# Reshaping a nanobody against a staphylococcal HMA domain

The target is an HMA domain-containing protein from Staphylococcus simiae, possibly just one domain of it: MTIAELKLEPLTCPSCIKKINSSLRKIEGVENGSIDIRFNSSKVFTTFDPQKVNITTIVNNIEKLGYPVERYRLKTKM

The starting binder is a nanobody: QVQLQESGGGLVQAGGSLRLSCVASGRTSRITYSVWFRQAPGKERKFVAAIYSGSTTYAESVKGRFTISRDNAKNTVHLQMNSLKPEDTAVYYCHSQLEGEEQVYWGKGTQVTVSS

Modelled complex:
Amino acid sequence: MTIAELKLEPLTCPSCIKKINSSLRKIEGVENGSIDIRFNSSKVFTTFDPQKVNITTIVNNIEKLGYPVERYRLKTKM
Amino acid sequence: QVQLQESGGGLVQAGGSLRLSCVASGRTSRITYSVWFRQAPGKERKFVAAIYSGSTTYAESVKGRFTISRDNAKNTVHLQMNSLKPEDTAVYYCHSQLEGEEQVYWGKGTQVTVSS
Repeated sequence: MTIAELKLEPLTCPSCIKKINSSLRKIEGVENGSIDIRFNSSKVFTTFDPQKVNITTIVNNIEKLGYPVERYRLKTKM
Repeated sequence: QVQLQESGGGLVQAGGSLRLSCVASGRTSRITYSVWFRQAPGKERKFVAAIYSGSTTYAESVKGRFTISRDNAKNTVHLQMNSLKPEDTAVYYCHSQLEGEEQVYWGKGTQVTVSS
């Protein structure tokens, strides 16, 4: 499993949290319980199975909602 | 420094075509994914199209008219825009990642104006 930390352009409304969460929960290979959206820092944390989905799919699903990703970092989970 | 350079914008009549290009300068690293956004005056920036790992995604408003493609030999991403409408008028921005980098870069934008 891989942990993604994505830094987005500043989020301006609380409804983006629900939209991002809903979009990511539909992706096969994303751990739904791992989705953590931090509004104040405009960061998204999620854990995913790199054999089922890649980071670019996750990024694209966020960006197509209108929320550009500035950068991301990946860490391998135990 | 990495610079994304958009080109190919301009003025065109409705029904016409334009081909936008996005190239990374200052680096030899391959573009791993690329997204086009557009922003009309006084409106929010909106998703247009994306390409990654050979897969493509389009906004509903451009499906069937726009085609995103990648030329790996020239390290360039293209947006072919056909059957243009006045509502396609906007500044078009390339938003791309380079292999081995954690940053996602913006270009400065290229103006597309579609007159009726």

The site spans a target helix (Thr56 to Lys64), a strand (Glu70 to Tyr72) and loop residues including Glu9, Pro68 and Val69. The binder meets it with all three CDR loops and part of its framework.

Numbering is sequential along each chain, not by an antibody scheme. Every structure, gain and loss described here is a computational estimate rather than a measurement. Each design is built on and compared with the best so far, called the working design.

## Phe33 and Leu50

Binder Tyr33, in CDR1, rests on target Thr56 and Val59, while Ala50 in CDR2 grazes target Asn60. What follows from phenylalanine in place of Tyr33 and leucine in place of Ala50?

The predicted effect is strongly negative, and no reliable pose emerges. The missing hydroxyl or the added bulk could be responsible.

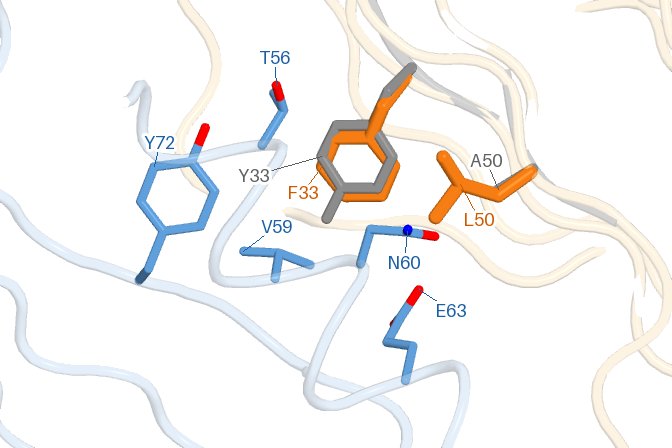
Phe33 and Leu50 overlaid on the earlier pose near target Thr56, Val59 and Asn60, with old side chains gray, new ones orange and target residues blue. The close-ups each come from a single predicted structure, whose polar contacts are dashed; the discussion ignores those that don't recur across predictions.

## Tyr104

In CDR3, Val104 lies against target Val69 and Glu70, pairing backbones with the latter. How does tyrosine in place of Val104 fare?

By the model, this design is far less likely to bind. Its placement is uncertain, but burying a hydroxyl in a largely nonpolar spot may be costly.

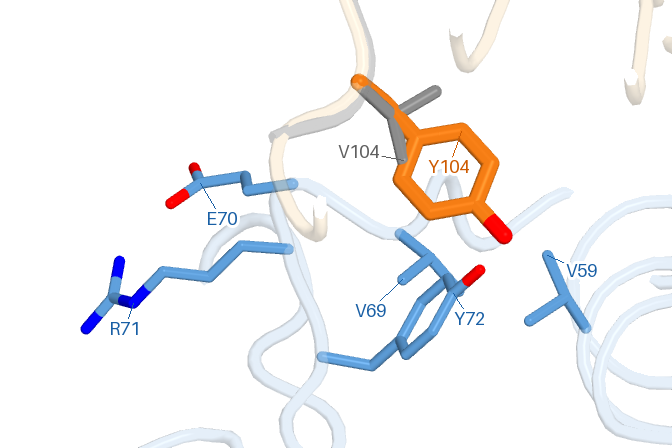
Tyr104 overlaid on the earlier pose beside target Val59, Val69 and Tyr72.

## Arg33 and Asn103

Tyr33 leans on the target helix, and CDR3's Gln103 only brushes target Glu70 and Arg71. What about arginine in place of Tyr33, with asparagine in place of Gln103?

The modelled interaction gets much stronger, and this becomes the working design. Arg33 touches target Thr56 and Asn60 and forms a salt bridge with Glu63. Asn103 stays peripheral, so the new charge pair is the likelier cause, though neither substitution is tested alone.

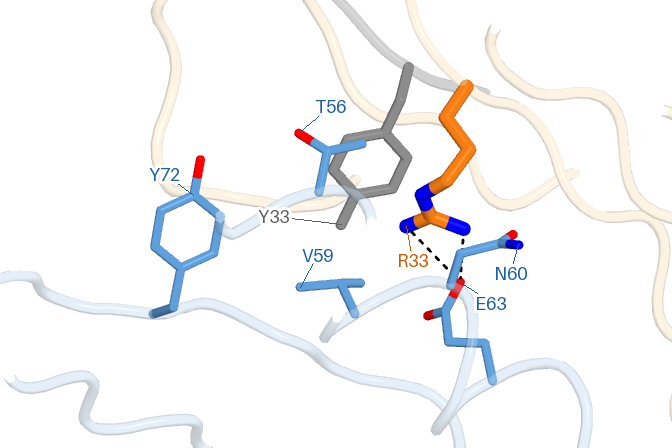
Arginine in place of Tyr33, near target Thr56, Asn60 and Glu63.

## Glu33 and Met101

Arg33 pairs with target Glu63, and the backbone of CDR3's Glu101 hydrogen-bonds to target Tyr72. What do glutamate in place of Arg33 and methionine in place of Glu101 do?

They are predicted to destabilize the complex severely, leaving no dependable pose. Repulsion between Glu33 and target Glu63 is plausible, though Met101 may contribute.

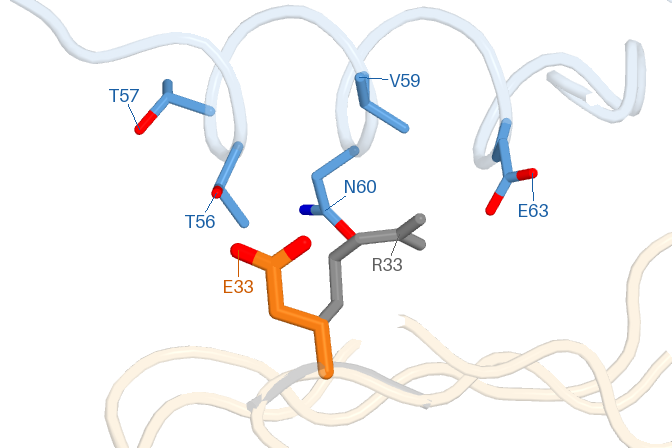
Glu33 overlaid on the earlier pose near target Asn60 and Glu63.

## Phe52

CDR2's Tyr52 hydrogen-bonds to target Asn54 and lies on Thr56 and Asn60. How does phenylalanine in place of Tyr52 compare?

The modelled interaction gets weaker. Phe52 retains only target Thr56, suggesting that this polar end of the helix suits a polar group better than a bare ring.

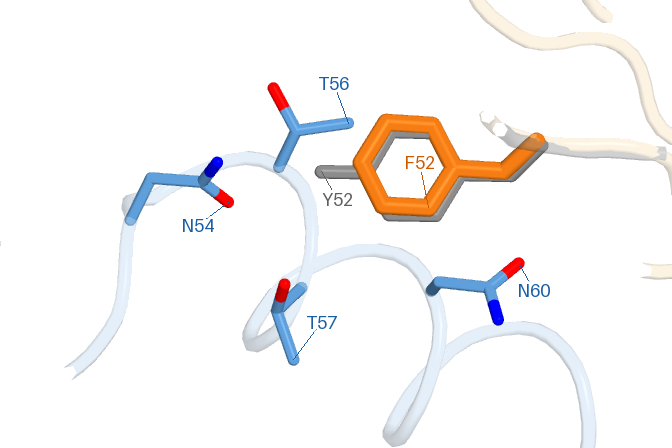
Phenylalanine in place of Tyr52, near target Asn54, Thr56 and Asn60.

## Tyr33 and Trp101

Arg33 still bridges to target Glu63, and Glu101 still meets target Tyr72. What happens with tyrosine in place of Arg33 and tryptophan in place of Glu101?

The pair is predicted to be very damaging, with no trustworthy pose. Losing the salt bridge probably hurts, and the tryptophan's share is unknown.

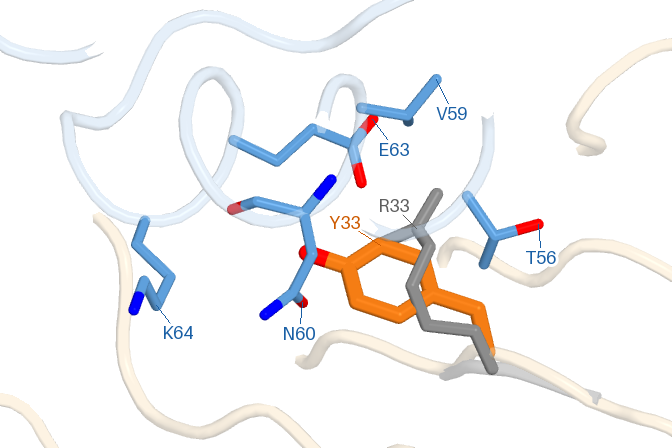
Tyr33 overlaid on the earlier pose near target Val59, Asn60 and Glu63.

## Tyr35 and His104

CDR1's Val35 touches target Glu63, and Val104 sits on the target strand. Where do tyrosine in place of Val35 and histidine in place of Val104 lead?

Binding becomes much less likely, by the model, which cannot settle on an arrangement. Crowding at position 35 or polarity at 104 could explain it.

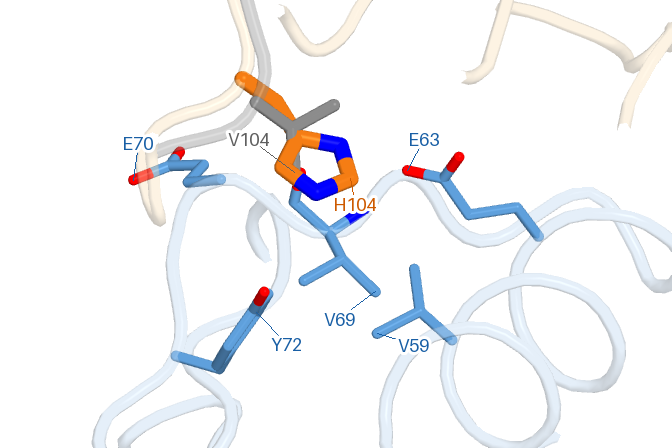
Histidine in place of Val104, near target Val59, Val69 and Glu70.

## Thr102 and Phe104

CDR3's Glu102 rests on target Tyr72 and pairs with its backbone, as Val104 does with target Glu70. What comes of threonine in place of Glu102 and phenylalanine in place of Val104?

The combination is predicted to be advantageous and becomes the working design. Both backbone pairings survive. Thr102 adds a hydrogen bond to the backbone of target Tyr72, and Phe104 extends its reach to target Val59 and Tyr72. Either may help, with the ring seemingly filling space between helix and strand without burying tyrosine's hydroxyl.

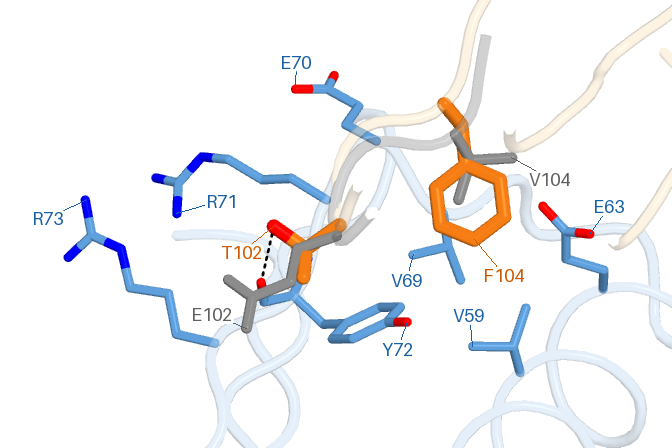
Phe104 and Thr102 beside target Val59, Val69, Glu70 and Tyr72.

## Asp52

Tyr52 now lies on target Thr56 and Asn60, hydrogen-bonding to the latter. What is the effect of aspartate in place of Tyr52?

The predicted effect is positive, so the working design takes on Asp52. It touches only target Thr56, but binder Thr57 gains a hydrogen bond to target Asn60. A short polar side chain may let CDR2 settle more favorably.

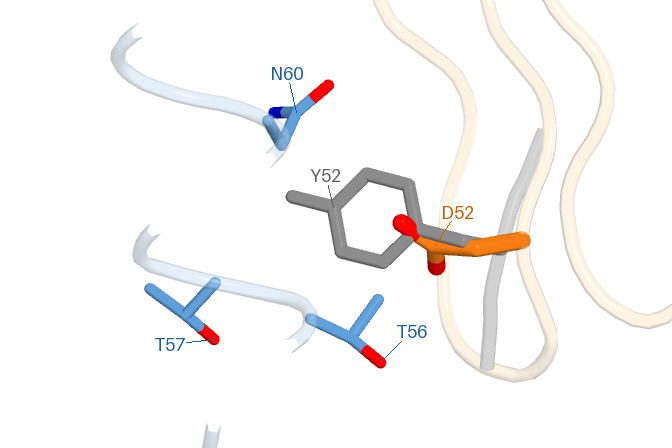
Aspartate in place of Tyr52, near target Thr56 and Asn60.

## Tyr33 and Gln104

Arg33 engages target Val59, Asn60 and Glu63, while Phe104 spans target Val59 and Val69 through Tyr72. How do tyrosine in place of Arg33 and glutamine in place of Phe104 perform?

The modelled interaction gets far weaker, and no convincing pose remains. Removing a salt bridge and a nonpolar ring together probably costs too much.

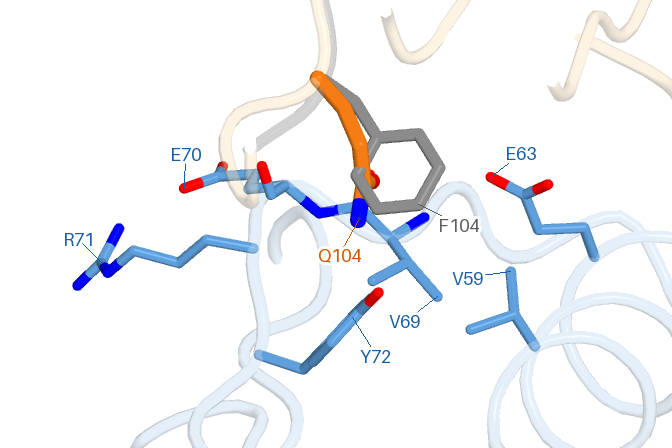
Gln104 overlaid on the earlier pose near target Val59, Val69 and Tyr72.

## Arg104

Phe104 lies on target Val59 and Val69, close to the acidic Glu63. What does arginine in place of Phe104 bring?

It is predicted to destabilize the complex greatly. Arg104 forms a salt bridge with target Glu63 but abandons Val59, Val69 and Tyr72, and binder Trp106 loses target Glu9. Charge apparently cannot replace nonpolar packing here.

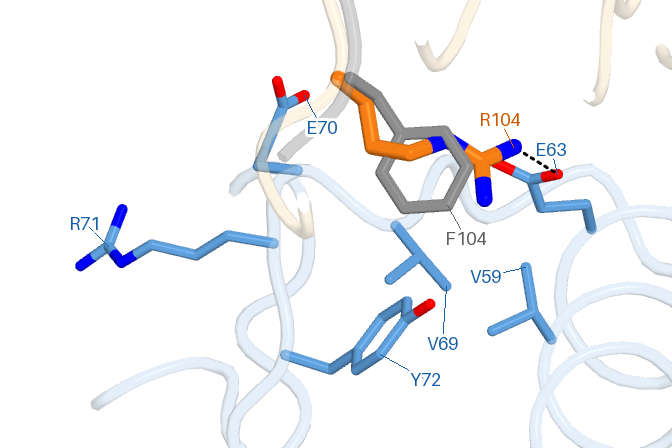
Arginine in place of Phe104, near target Val59, Glu63 and Val69.

## Tyr52 and His104

Asp52 touches target Thr56, and Phe104 links the target's helix and strand. What about tyrosine in place of Asp52 and histidine in place of Phe104?

This design is much less likely to bind, by the model. Tyr52 keeps target Thr56, while His104 stays on the strand but misses target Val59. The smaller, more polar ring probably compounds the cost of undoing Asp52.

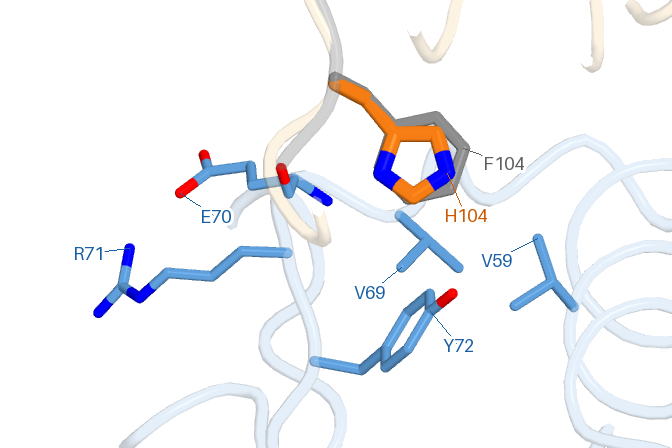
Histidine in place of Phe104, near target Val59, Val69 and Tyr72.

## Ile102 and Arg104

Thr102 and Phe104 pair with the backbones of target Tyr72 and Glu70, respectively. What results from isoleucine in place of Thr102 and arginine in place of Phe104?

The predicted effect is sharply negative. Ile102 loses its hold on target Tyr72, and Arg104 again bridges to target Glu63, while binder His95 loses its hydrogen bonds. Arg104 alone is already predicted to be very damaging, so isoleucine's part is unclear.

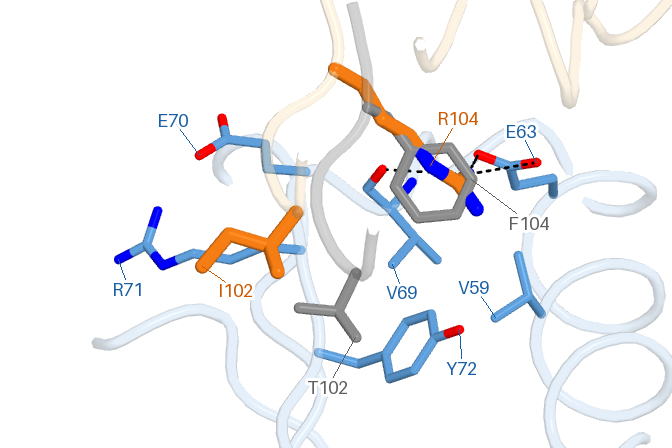
Arg104 and Ile102 near target Glu63, Glu70 and Tyr72.

## Lys33

Arg33 touches target Val59, hydrogen-bonds to Asn60 and pairs with Glu63. How does lysine in place of Arg33 compare?

The modelled interaction gets much weaker. Lys33 keeps those links but packs less on target Asn60, which also loses its bond to binder Thr57. Arginine's broad, flat tip may matter, though such modest changes hardly explain so large a drop.

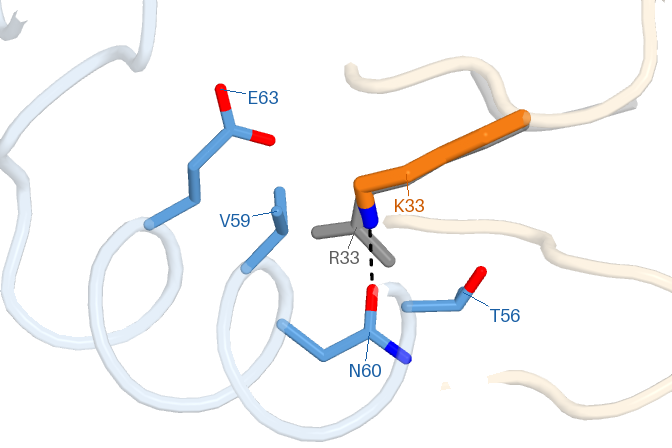
Lysine in place of Arg33, near target Val59, Asn60 and Glu63.

## Thr33 and Trp104

Arg33 and Phe104 both touch target Val59. What happens with threonine in place of Arg33 and tryptophan in place of Phe104?

Together they are predicted to be highly damaging, and the binder cannot be placed reliably. Threonine cannot form the salt bridge and tryptophan may be too large, but their effects are not separated.

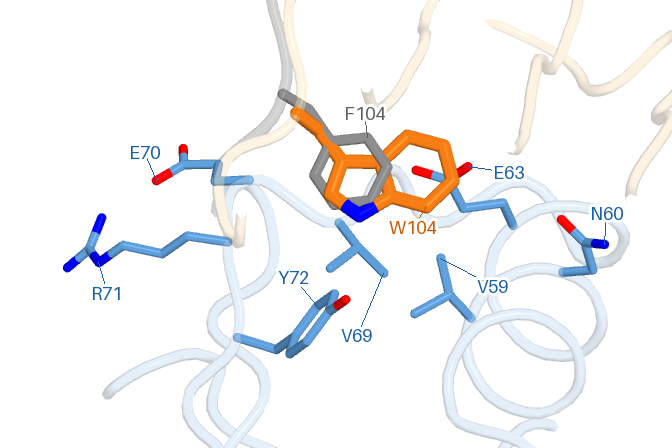
Tryptophan in place of Phe104, near target Val59, Val69 and Tyr72.

## Ile57 and Asp103

Binder Thr57, in CDR2, hydrogen-bonds to target Asn60 and touches Lys64, while Asn103 skims target Glu70 and Arg71. How do isoleucine in place of Thr57 and aspartate in place of Asn103 fare?

By the model, binding is less likely. Ile57 merely rests on target Asn60, which now bonds to binder Asp52, and Asp103 remains marginal. The lost hydroxyl and Lys64 contact are plausible causes, as is added negative charge near target Glu70.

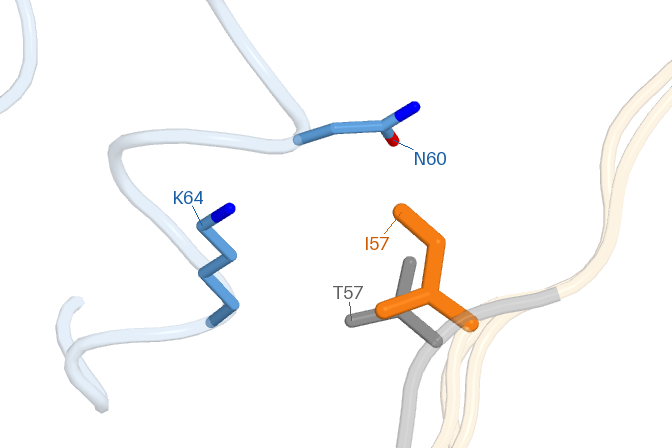
Isoleucine in place of binder Thr57, near target Asn60 and Lys64.

## Ile35 and Phe95

Val35 now only grazes target Glu63. CDR3's His95 hydrogen-bonds to that glutamate and to the backbone of target Val69, and touches Pro68. What do isoleucine in place of Val35 and phenylalanine in place of His95 do?

The predicted effect is strongly negative, with no credible pose. Phenylalanine cannot make histidine's hydrogen bonds, a likely cause, though Ile35 may also crowd the interface.

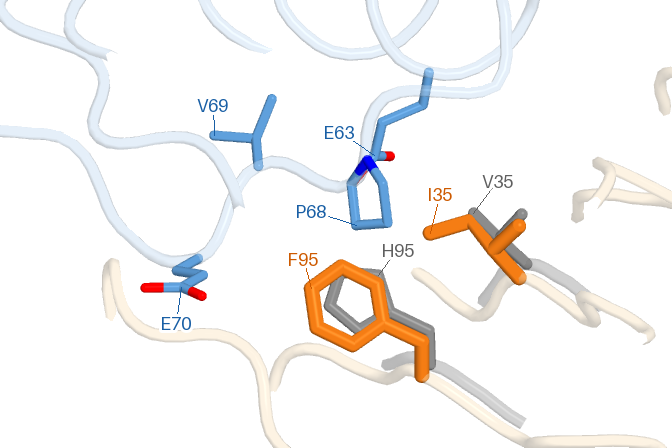
Phe95 and Ile35 near target Glu63, Pro68 and Val69.

## What this target wants from a binder

The best design carries Arg33, Asp52, Thr102, Asn103 and Phe104. It has a confidently modelled interface and is predicted to be far more likely to bind than the start.

Its sequence is: QVQLQESGGGLVQAGGSLRLSCVASGRTSRITRSVWFRQAPGKERKFVAAIDSGSTTYAESVKGRFTISRDNAKNTVHLQMNSLKPEDTAVYYCHSQLEGETNFYWGKGTQVTVSS

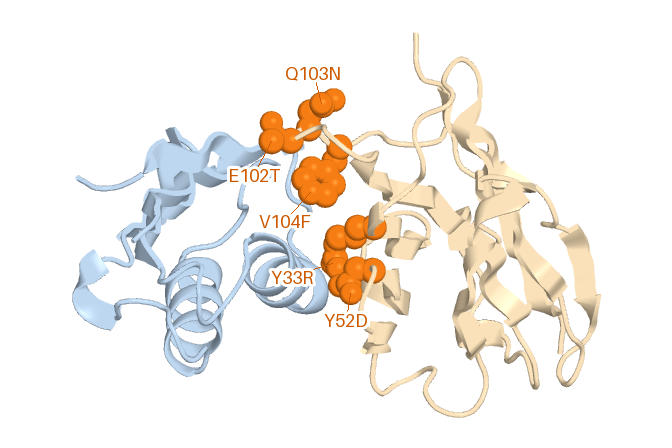
The final complex, with the target pale blue, the binder pale orange and side chains that differ from the start as orange spheres.

Along the target helix, the predictions favor polar binder residues: arginine specifically at 33 facing target Glu63, a short aspartate at 52, and Thr57 and His95 as hydrogen-bond partners for target Asn60 and Glu63. Along the strand, they favor CDR3 backbone pairing, with threonine at 102 and phenylalanine at 104 reaching target Val59, Val69 and Tyr72. Binder Arg45 and Trp106, which hold target Glu9, and Phe37, Phe47 and Gln97 complete the interface but are never varied.

The predictions argue against lysine at 33, phenylalanine at 52, and tyrosine or arginine at 104. Other replacements at 33 and 104, and nonpolar residues at 57 and 95, also look unfavorable, though that evidence comes only from paired substitutions.